# Tuning a minibinder against a Bacillota nucleoside 2-deoxyribosyltransferase

The starting design was a 72-residue minibinder with three helices, and its target was a nucleoside 2-deoxyribosyltransferase from Bacillota.

Target: MNKSIFLICPVRNATEVQKQKMEKHISKIESQGHTIYYPARDTDQNDGVGYRICTDNLNAMKAADEIHIFWDPSSTGTLFDLGMAFALKKKLKIVNFEEVEITRSKSFSNMIRHWQNVSVLGDLISAIANSPADDM

Starting design: MLIDPEEYLAGMSTEELREYLKGARRAARNPDDRSSFPMYKDEPNPEHAFRVISAAKRQLVRLLERELAARQ

All structures and outcomes here came from computation, and none from experiment.

The binder sat along the target's C-terminal helical stretch. Binder residues Pro5, Tyr8, Tyr20, Phe37, Val52, Ala56 and Leu60 covered a hydrophobic surface formed by target Val118, Val120, Leu121, Leu124, Ile125 and Ile128. The binder's N-terminus lay beside target Lys89, and its loop from Phe37 to Pro44 crossed target Lys93. Each design was made from, and compared with, the best one so far, called the reference.

## 1. Leu2Met + Arg26Pro + Lys57Arg

Binder Leu2 made a backbone hydrogen bond with target Lys89 and packed against Lys91, Trp115, Val118 and Ser119. Binder Arg26 rested on target Asp134, and Lys57 on target Leu124. Set against the reference, the variant's predicted binding was inferior.

The binder took a different pose, with Met2 and Pro26 lacking stable contacts and Arg57 on target Ile125. Proline may have distorted helix 2, though no mutation was tested alone.

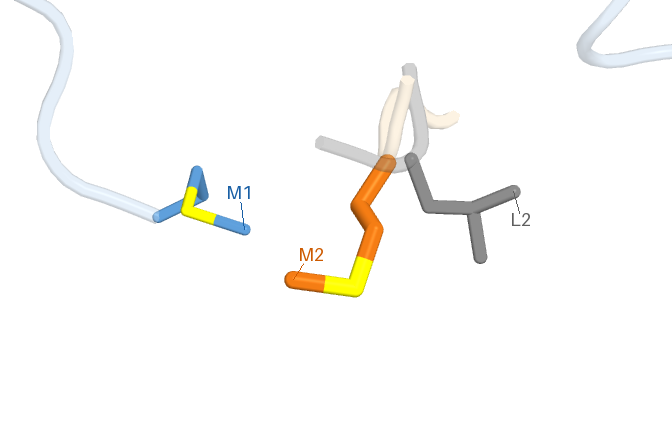
Leu2Met near target Met1, with the two binders superimposed; in close-ups the old side chain is gray, the new one orange and target residues blue. The close-ups each come from a single predicted structure, whose polar contacts are dashed; the discussion ignores those that don't recur across predictions.

## 2. Tyr20Asn + Gly23Ala + Arg26Ile + Lys57Arg

In helix 2, Tyr20 lay on target Ile125 and Ile128 and hydrogen-bonded to the Ile125 backbone, while Gly23 grazed Ile128. Arg26 and Lys57 met target Asp134 and Leu124. With these mutations, predicted affinity fell sharply.

No reliable pose emerged. A small, polar asparagine would cover two isoleucines poorly, which may have contributed.

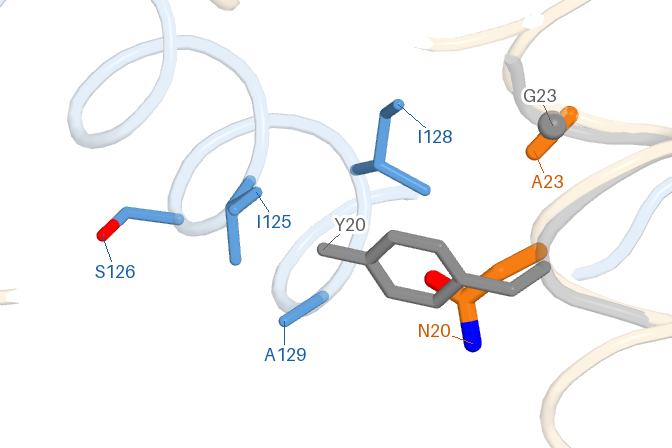
Tyr20Asn and Gly23Ala overlaid near target Ile125, Ser126, Ile128 and Ala129.

## 3. Met1Val + Tyr20Leu + Arg26Ala

Binder Met1 leaned on target Lys89, Tyr20 on the target's isoleucine pair, and Arg26 on target Asp134. This variant was predicted to be a stronger binder and became the reference.

Leu20 packed against target Ile128, Val1 only brushed Lys89 and Lys91, and Ala26 had no lasting partner. The tyrosine's hydrogen bond appeared dispensable, but the thinner contacts did not explain the gain.

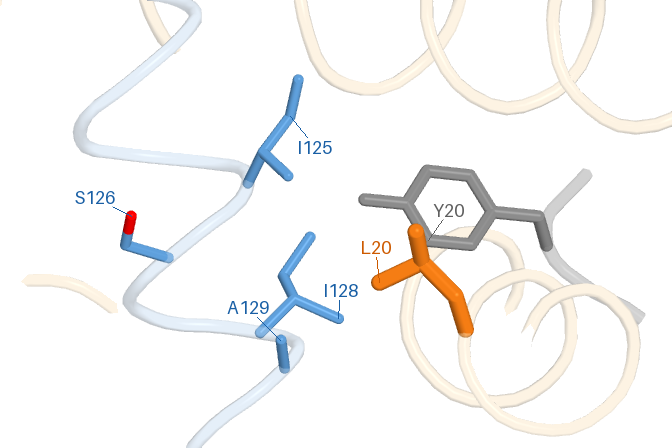
Tyr20Leu beside target Ile125, Ser126, Ile128 and Ala129.

## 4. Leu2Ile

Leu2, in the N-terminal loop, sat among target Lys89, Lys91, Trp115, Val118 and Ser119. The change was computed to be neutral for binding, and the reference stayed.

Ile2 moved to target Gly122 and Ile125, while binder Val1 and Ile3 took up target Lys91 and Lys89. The terminus seemed able to trade one arrangement for another.

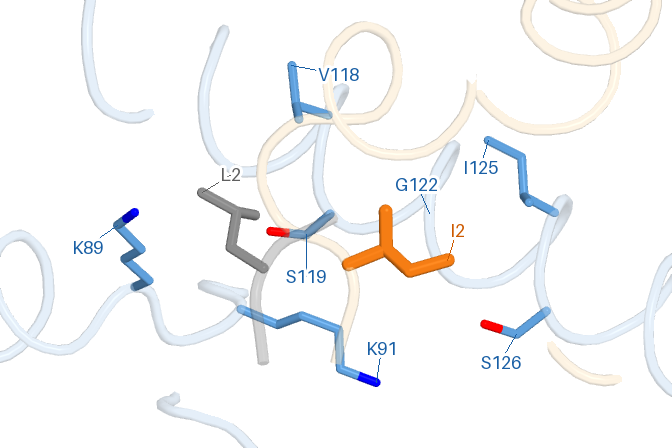
Leu2Ile among target Lys89, Lys91, Val118, Ser119, Gly122, Ile125 and Ser126.

## 5. Val1Ala + Ile3Leu + Pro5Tyr + Val52Thr

Val1 skimmed target Lys89 and Lys91, Ile3 lay on target Gly122, Pro5 on target Val118 and Leu121, and Val52 on target Val120. These mutations were expected to leave the complex about as strong, and they were not kept.

The pose shifted. Ala1 and Leu3 had no stable contacts, Tyr5 grazed target Ala127, Thr52 met target Ala129, and Leu2 lost its backbone hydrogen bond. Why these losses cost so little was unclear.

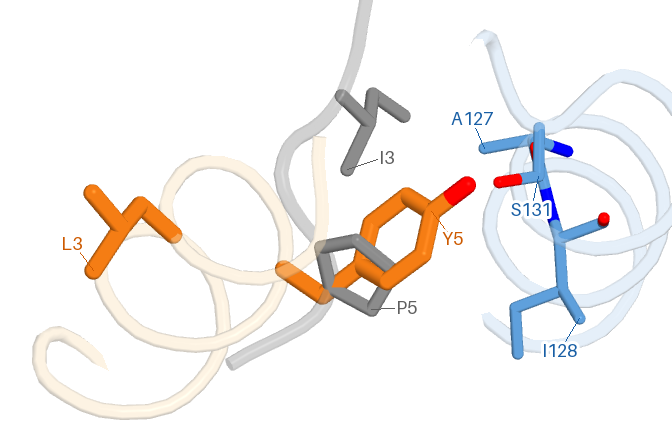
Pro5Tyr and Ile3Leu, superimposed near target Ala127, Ile128 and Ser131.

## 6. Met39Phe

In this reference, loop residue Met39 made only glancing contact with target Asp123. The variant's predicted binding was indistinguishable from the reference's, so methionine stayed.

Phe39 packed against target Asp123, Leu124 and Ala127. There was apparently room for a ring, but the added contact brought no clear benefit.

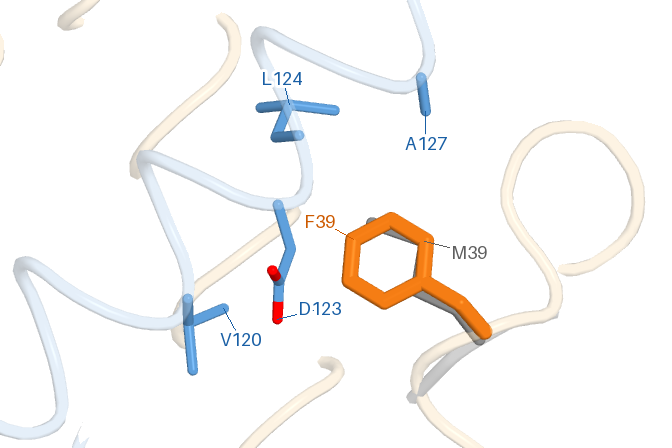
Met39Phe beside target Val120, Asp123, Leu124 and Ala127.

## 7. Ala24Leu + Phe37Leu + Val52Glu + Leu60Trp

All four binder residues faced the hydrophobic surface: Ala24 lightly at target Ile128, Phe37 at Leu124, Val52 at Val120 and Leu60 at Ile125. As a result of the mutations, modelled affinity dropped steeply.

The binder could not be placed with confidence. A carboxylate against target Val120 and a bulky indole at position 60 were both plausible causes.

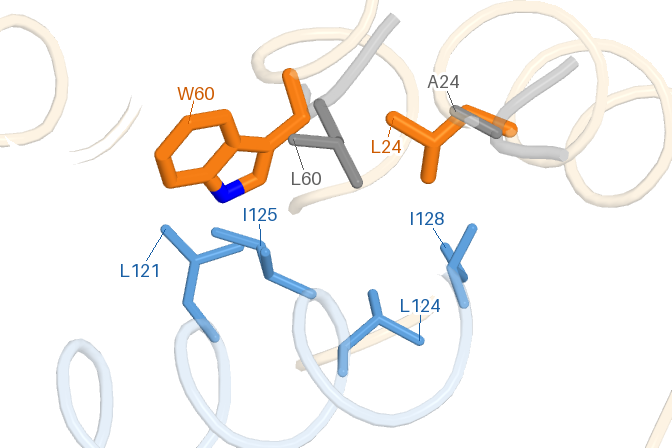
Leu60Trp and Ala24Leu overlaid near target Leu121, Leu124, Ile125 and Ile128.

## 8. Leu20Phe

Binder Leu20 reached from helix 2 to target Ile128. The variant was predicted to bind more strongly and became the new reference.

Phe20 spanned target Ile125, Ile128 and Ala129. As the only mutation, it accounted for the gain, probably because a broad, nonpolar ring covered more of this patch than leucine could.

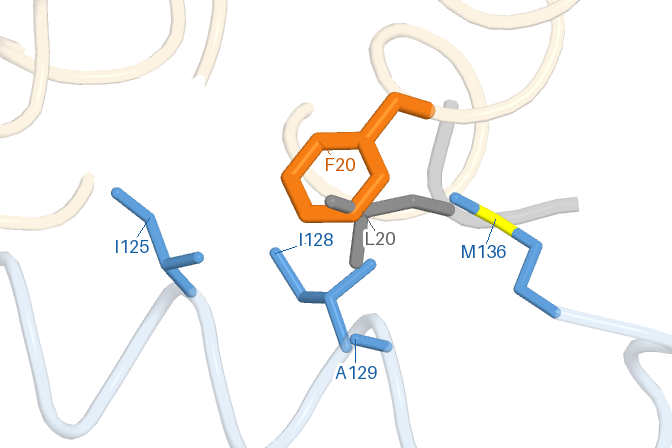
Leu20Phe beside target Ile125, Ile128, Ala129 and Met136.

## 9. Pro5Phe + Val52Tyr + Leu60Trp

Binder Pro5 packed against target Val118 and Leu121, Val52 against target Val120, and Leu60 against target Leu124 and Ile125. The combination badly hurt predicted binding.

No trustworthy pose remained. Three large rings may have overfilled places that smaller side chains already fitted.

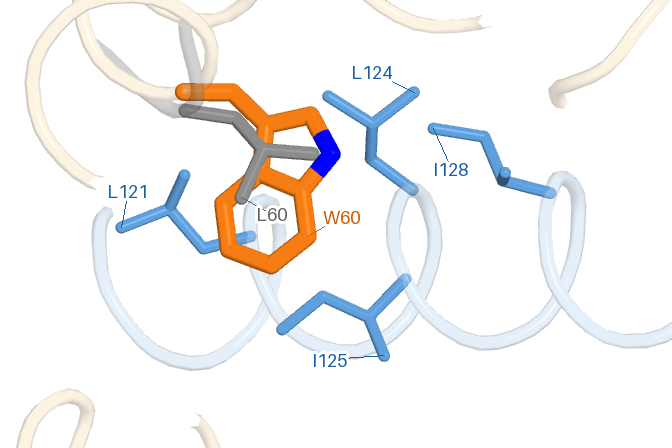
Leu60Trp overlaid near target Leu121, Leu124, Ile125 and Ile128.

## 10. Val1Gln + Ala26Arg + His48Lys + Arg62Glu

Val1 brushed target Lys89 and Lys91, and His48 in helix 3 rested on target Phe97. Ala26 and Arg62 had no regular partners. These mutations were expected to strengthen the complex, and all four were carried into the reference.

The new contacts were faint: Gln1 with target Leu88, Lys89 and Lys91, Arg26 with target Asp134 and Asp135, and Lys48 with target Ile94 and Val95. Glu62 had none, while binder Pro5 gained target Ile125. Arginine near two aspartates may have helped, but no single mutation could be credited.

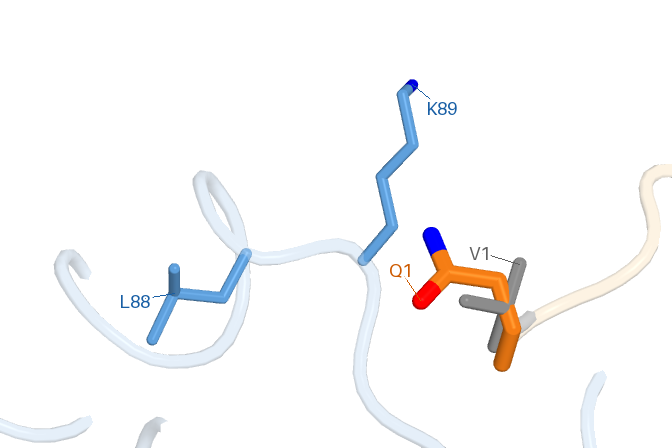
Val1Gln beside target Leu88 and Lys89.

## 11. Met39His

Binder Met39 now packed against target Glu66, Lys93 and Ser119, with its backbone hydrogen-bonded to Lys93. Compared with the reference, the variant's computed binding was inferior.

His39 kept that bond and added others to target Glu66 and Asp123. However, binder Pro38 and Asp42 lost backbone hydrogen bonds to target Lys3 and Gln32, and Pro44 left target Lys28. The new polar contacts seemingly came at the expense of the loop's overall fit.

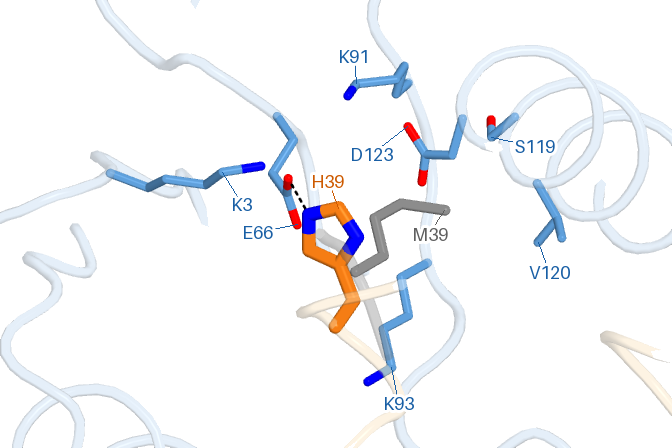
Met39His among target Lys3, Glu66, Lys91, Lys93, Ser119, Val120 and Asp123.

## 12. Ile3Thr + Phe20Leu + Phe37Glu + Lys57Pro

Ile3 touched target Gly122, and Phe20 covered target Ile125, Ile128 and Ala129. Phe37 lay on target Val120 and Leu124, and Lys57 also met Leu124. With these mutations, predicted affinity decreased greatly.

The pose shifted. Thr3 grazed target Val118, Leu20 lacked the Ala129 contact, Glu37 found no partner, and Pro57 stayed on Leu124. Besides undoing design 8, the set put a charge at a hydrophobic contact and a proline in helix 3, each a likely cost.

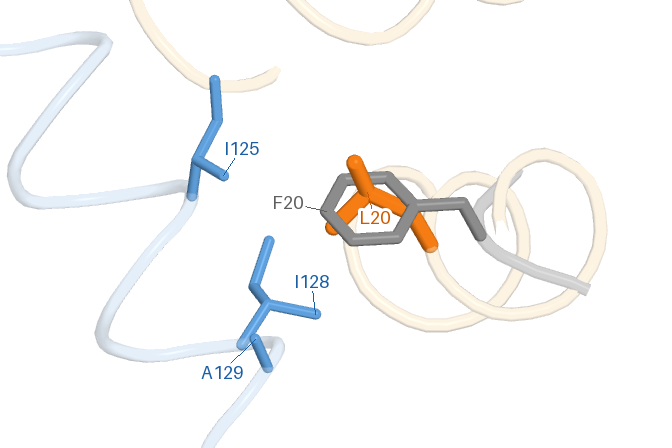
Phe20Leu beside target Ile125, Ile128 and Ala129.

## 13. Pro5Val + Met39His + Pro44Asp + Leu60Tyr

Binder Pro5 and Leu60 sat on the hydrophobic surface, sharing target Ile125. In the loop, Met39 met target Glu66, Lys93 and Ser119, and Pro44 met target Lys28. The variant was predicted to be a far weaker binder.

Its placement was uncertain. Met39His had already been unfavorable alone, and a ring at position 60 or the loss of two rigid prolines may have added to that.

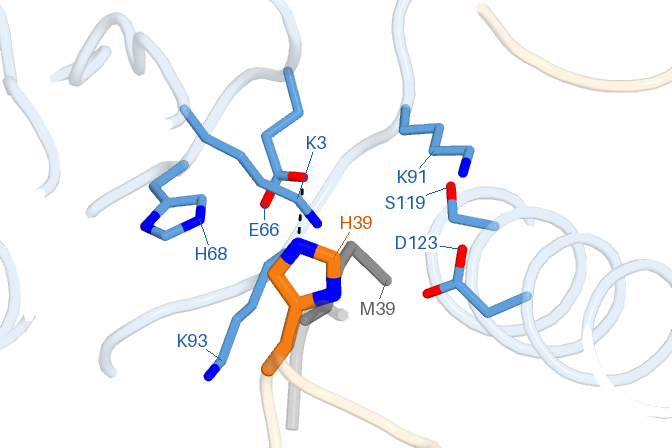
Met39His among target Lys3, Glu66, His68, Lys91, Lys93, Ser119 and Asp123.

## 14. Phe20Val + Phe37Tyr + Ala56Lys

Phe20 covered target Ile125, Ile128 and Ala129, while Phe37 and Ala56 shared target Val120. The changes severely hurt modelled binding.

The binder docked differently, with Val20 on target Val120 and Leu121, Tyr37 on Leu121 and Ile125, and Lys56 on Ile128 and salt-bridged to Asp134. Lysine probably could not fit the alanine's space, and valine offered much less surface than phenylalanine.

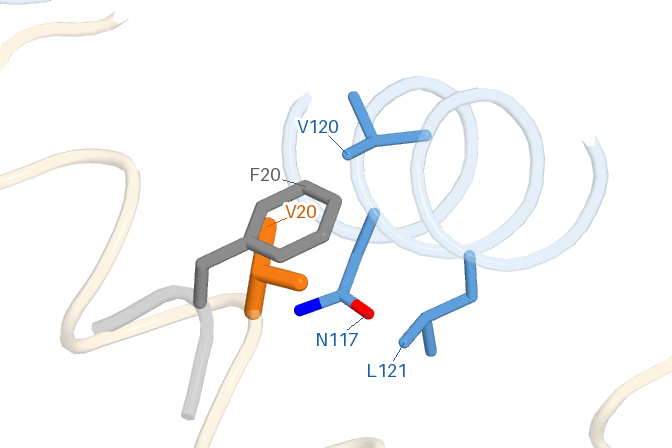
Phe20Val, superimposed near target Asn117, Val120 and Leu121.

## 15. Glu43Pro

Glu43, in the binder's long loop, formed a salt bridge with target Lys93. This mutation was expected to weaken the complex greatly.

Pro43 held no stable contact, and the whole binder adopted another pose. The salt bridge may have anchored the loop, although a proline directly before Pro44 could also have bent the backbone unfavorably.

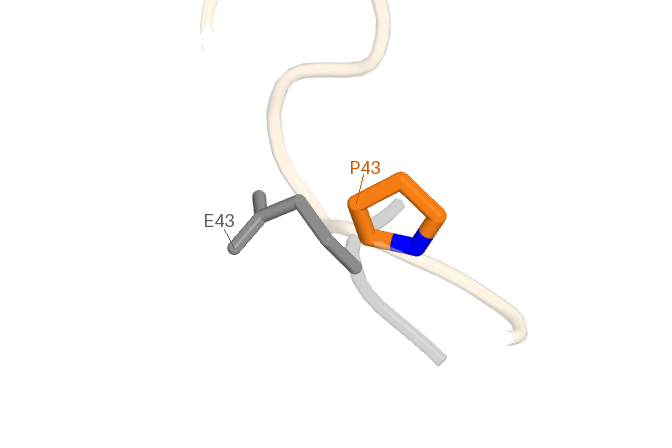
Glu43Pro with the binders superimposed and no target residue close enough to be drawn.

## 16. Tyr40Gln + Lys48Ile + Ala56Ile + Lys57Leu

Tyr40 lay against target Lys93, and Lys48 skimmed target Ile94 and Val95. Ala56 and Lys57 met target Val120 and Leu124, respectively. Against the reference, predicted binding was far inferior.

Gln40 and Ile48 lost touch with the target. Ile56 reached target Val120, Leu121 and Leu124, and Leu57 kept Leu124, but the pose shifted and binder Pro38 lost its hydrogen bond to target Lys3. Added bulk on helix 3 may have displaced a loop already loosened by losing tyrosine.

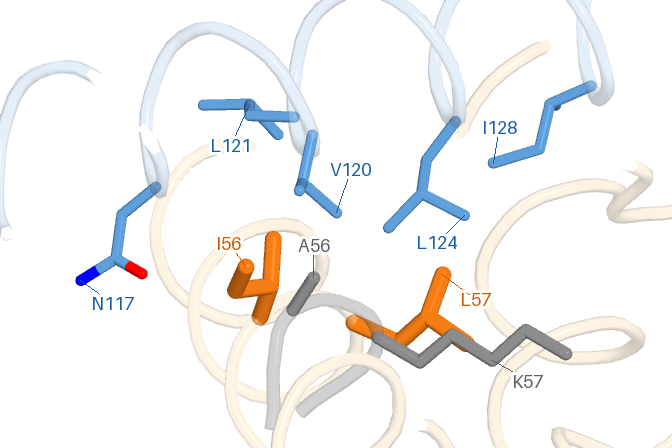
Ala56Ile and Lys57Leu beside target Asn117, Val120, Leu121, Leu124 and Ile128.

## 17. Ile3Val + Ala27Pro + Met39Trp + Leu60Gln

Ile3 rested on target Gly122, Ala27 grazed target Leu124, Met39 sat by target Glu66, Lys93 and Ser119, and Leu60 covered target Leu124 and Ile125. After these mutations, computed affinity fell heavily.

No dependable pose was found. Polar glutamine at a hydrophobic contact, an oversized tryptophan or the new proline could each have been responsible.

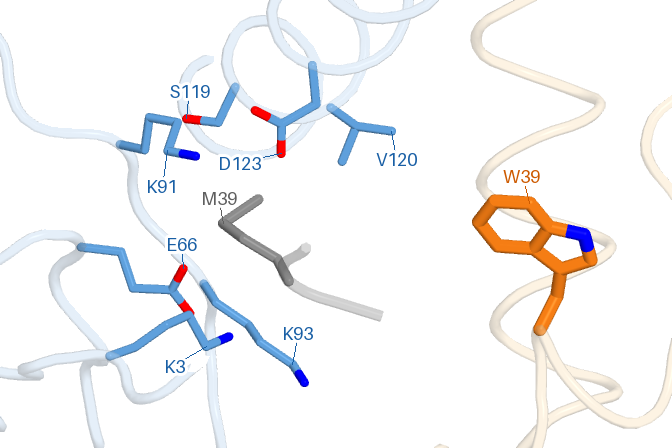
Met39Trp overlaid among target Lys3, Glu66, Lys91, Lys93, Ser119, Val120 and Asp123.

## 18. Pro38Lys + Gln59Asp + Leu60Lys

Binder Pro38 packed against target Asp123 and hydrogen-bonded through its backbone to target Lys3. Gln59 hydrogen-bonded to target Asn117 and lay on Leu121, next to Leu60 on target Leu124 and Ile125. The variant was predicted to bind much more weakly.

It had no credible pose. Two charges facing hydrophobic target residues were probably costly to bury.

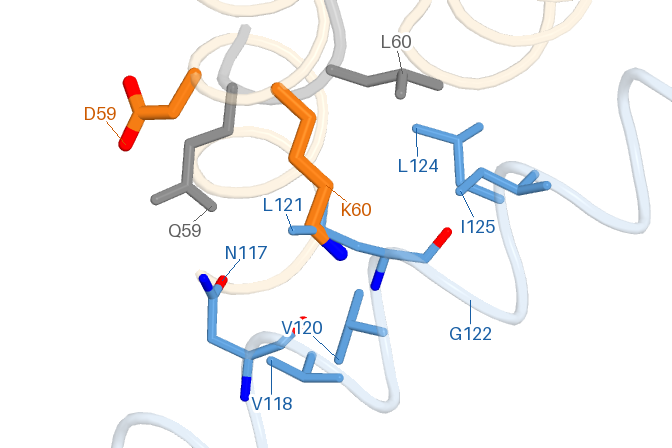
Leu60Lys and Gln59Asp overlaid near target Asn117, Val118, Val120, Leu121, Gly122, Leu124 and Ile125.

## What this target wants from a binder

Design 10 was the best overall, with a confidently modelled interface and far better predicted binding than the start. Its net mutations were Met1Gln + Tyr20Phe + His48Lys + Arg62Glu.

Final design: QLIDPEEYLAGMSTEELREFLKGARRAARNPDDRSSFPMYKDEPNPEKAFRVISAAKRQLVELLERELAARQ

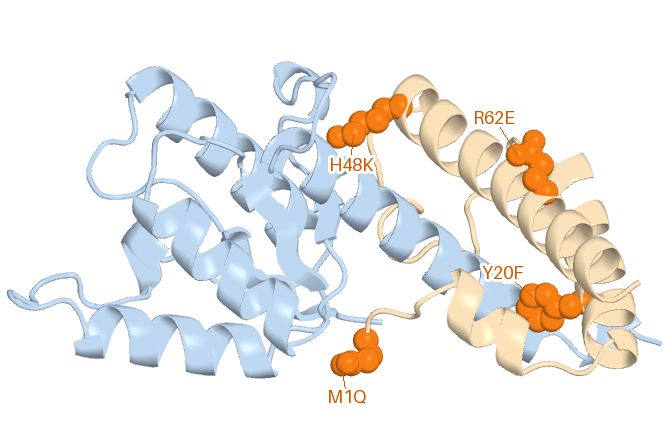
The final complex, with the target pale blue, the binder pale orange and side chains that differ from the start as orange spheres.

The predictions favored close-fitting nonpolar cover of the target surface from Val118 to Ala129. The clearest preference was phenylalanine over leucine at binder position 20, facing target Ile125, Ile128 and Ala129. Binder Tyr8 and Phe37 supplied further rings, while the compact Pro5, Val52 and Ala56 and the medium-sized Leu60 completed the layer. Every design that replaced Leu60 lost a reliable pose, though each carried other mutations too.

The predictions also favored keeping the binder's loop seated, with Met39, Tyr40 and acidic Glu43 around target Lys93, and backbone hydrogen bonds from Pro38 and Asp42 to target Lys3 and Gln32. Elsewhere, binder Gln59 provided a hydrogen bond to target Asn117. The N-terminus was more forgiving, accepting leucine or isoleucine at position 2.

The predictions argued against histidine at binder position 39 and proline at 43. Less directly, they disfavored new charges against the hydrophobic surface, bulky residues at 56 and 60, and new prolines within helices. Extra contacts at one position were no guarantee of better predicted binding, especially when the loop lost its hold.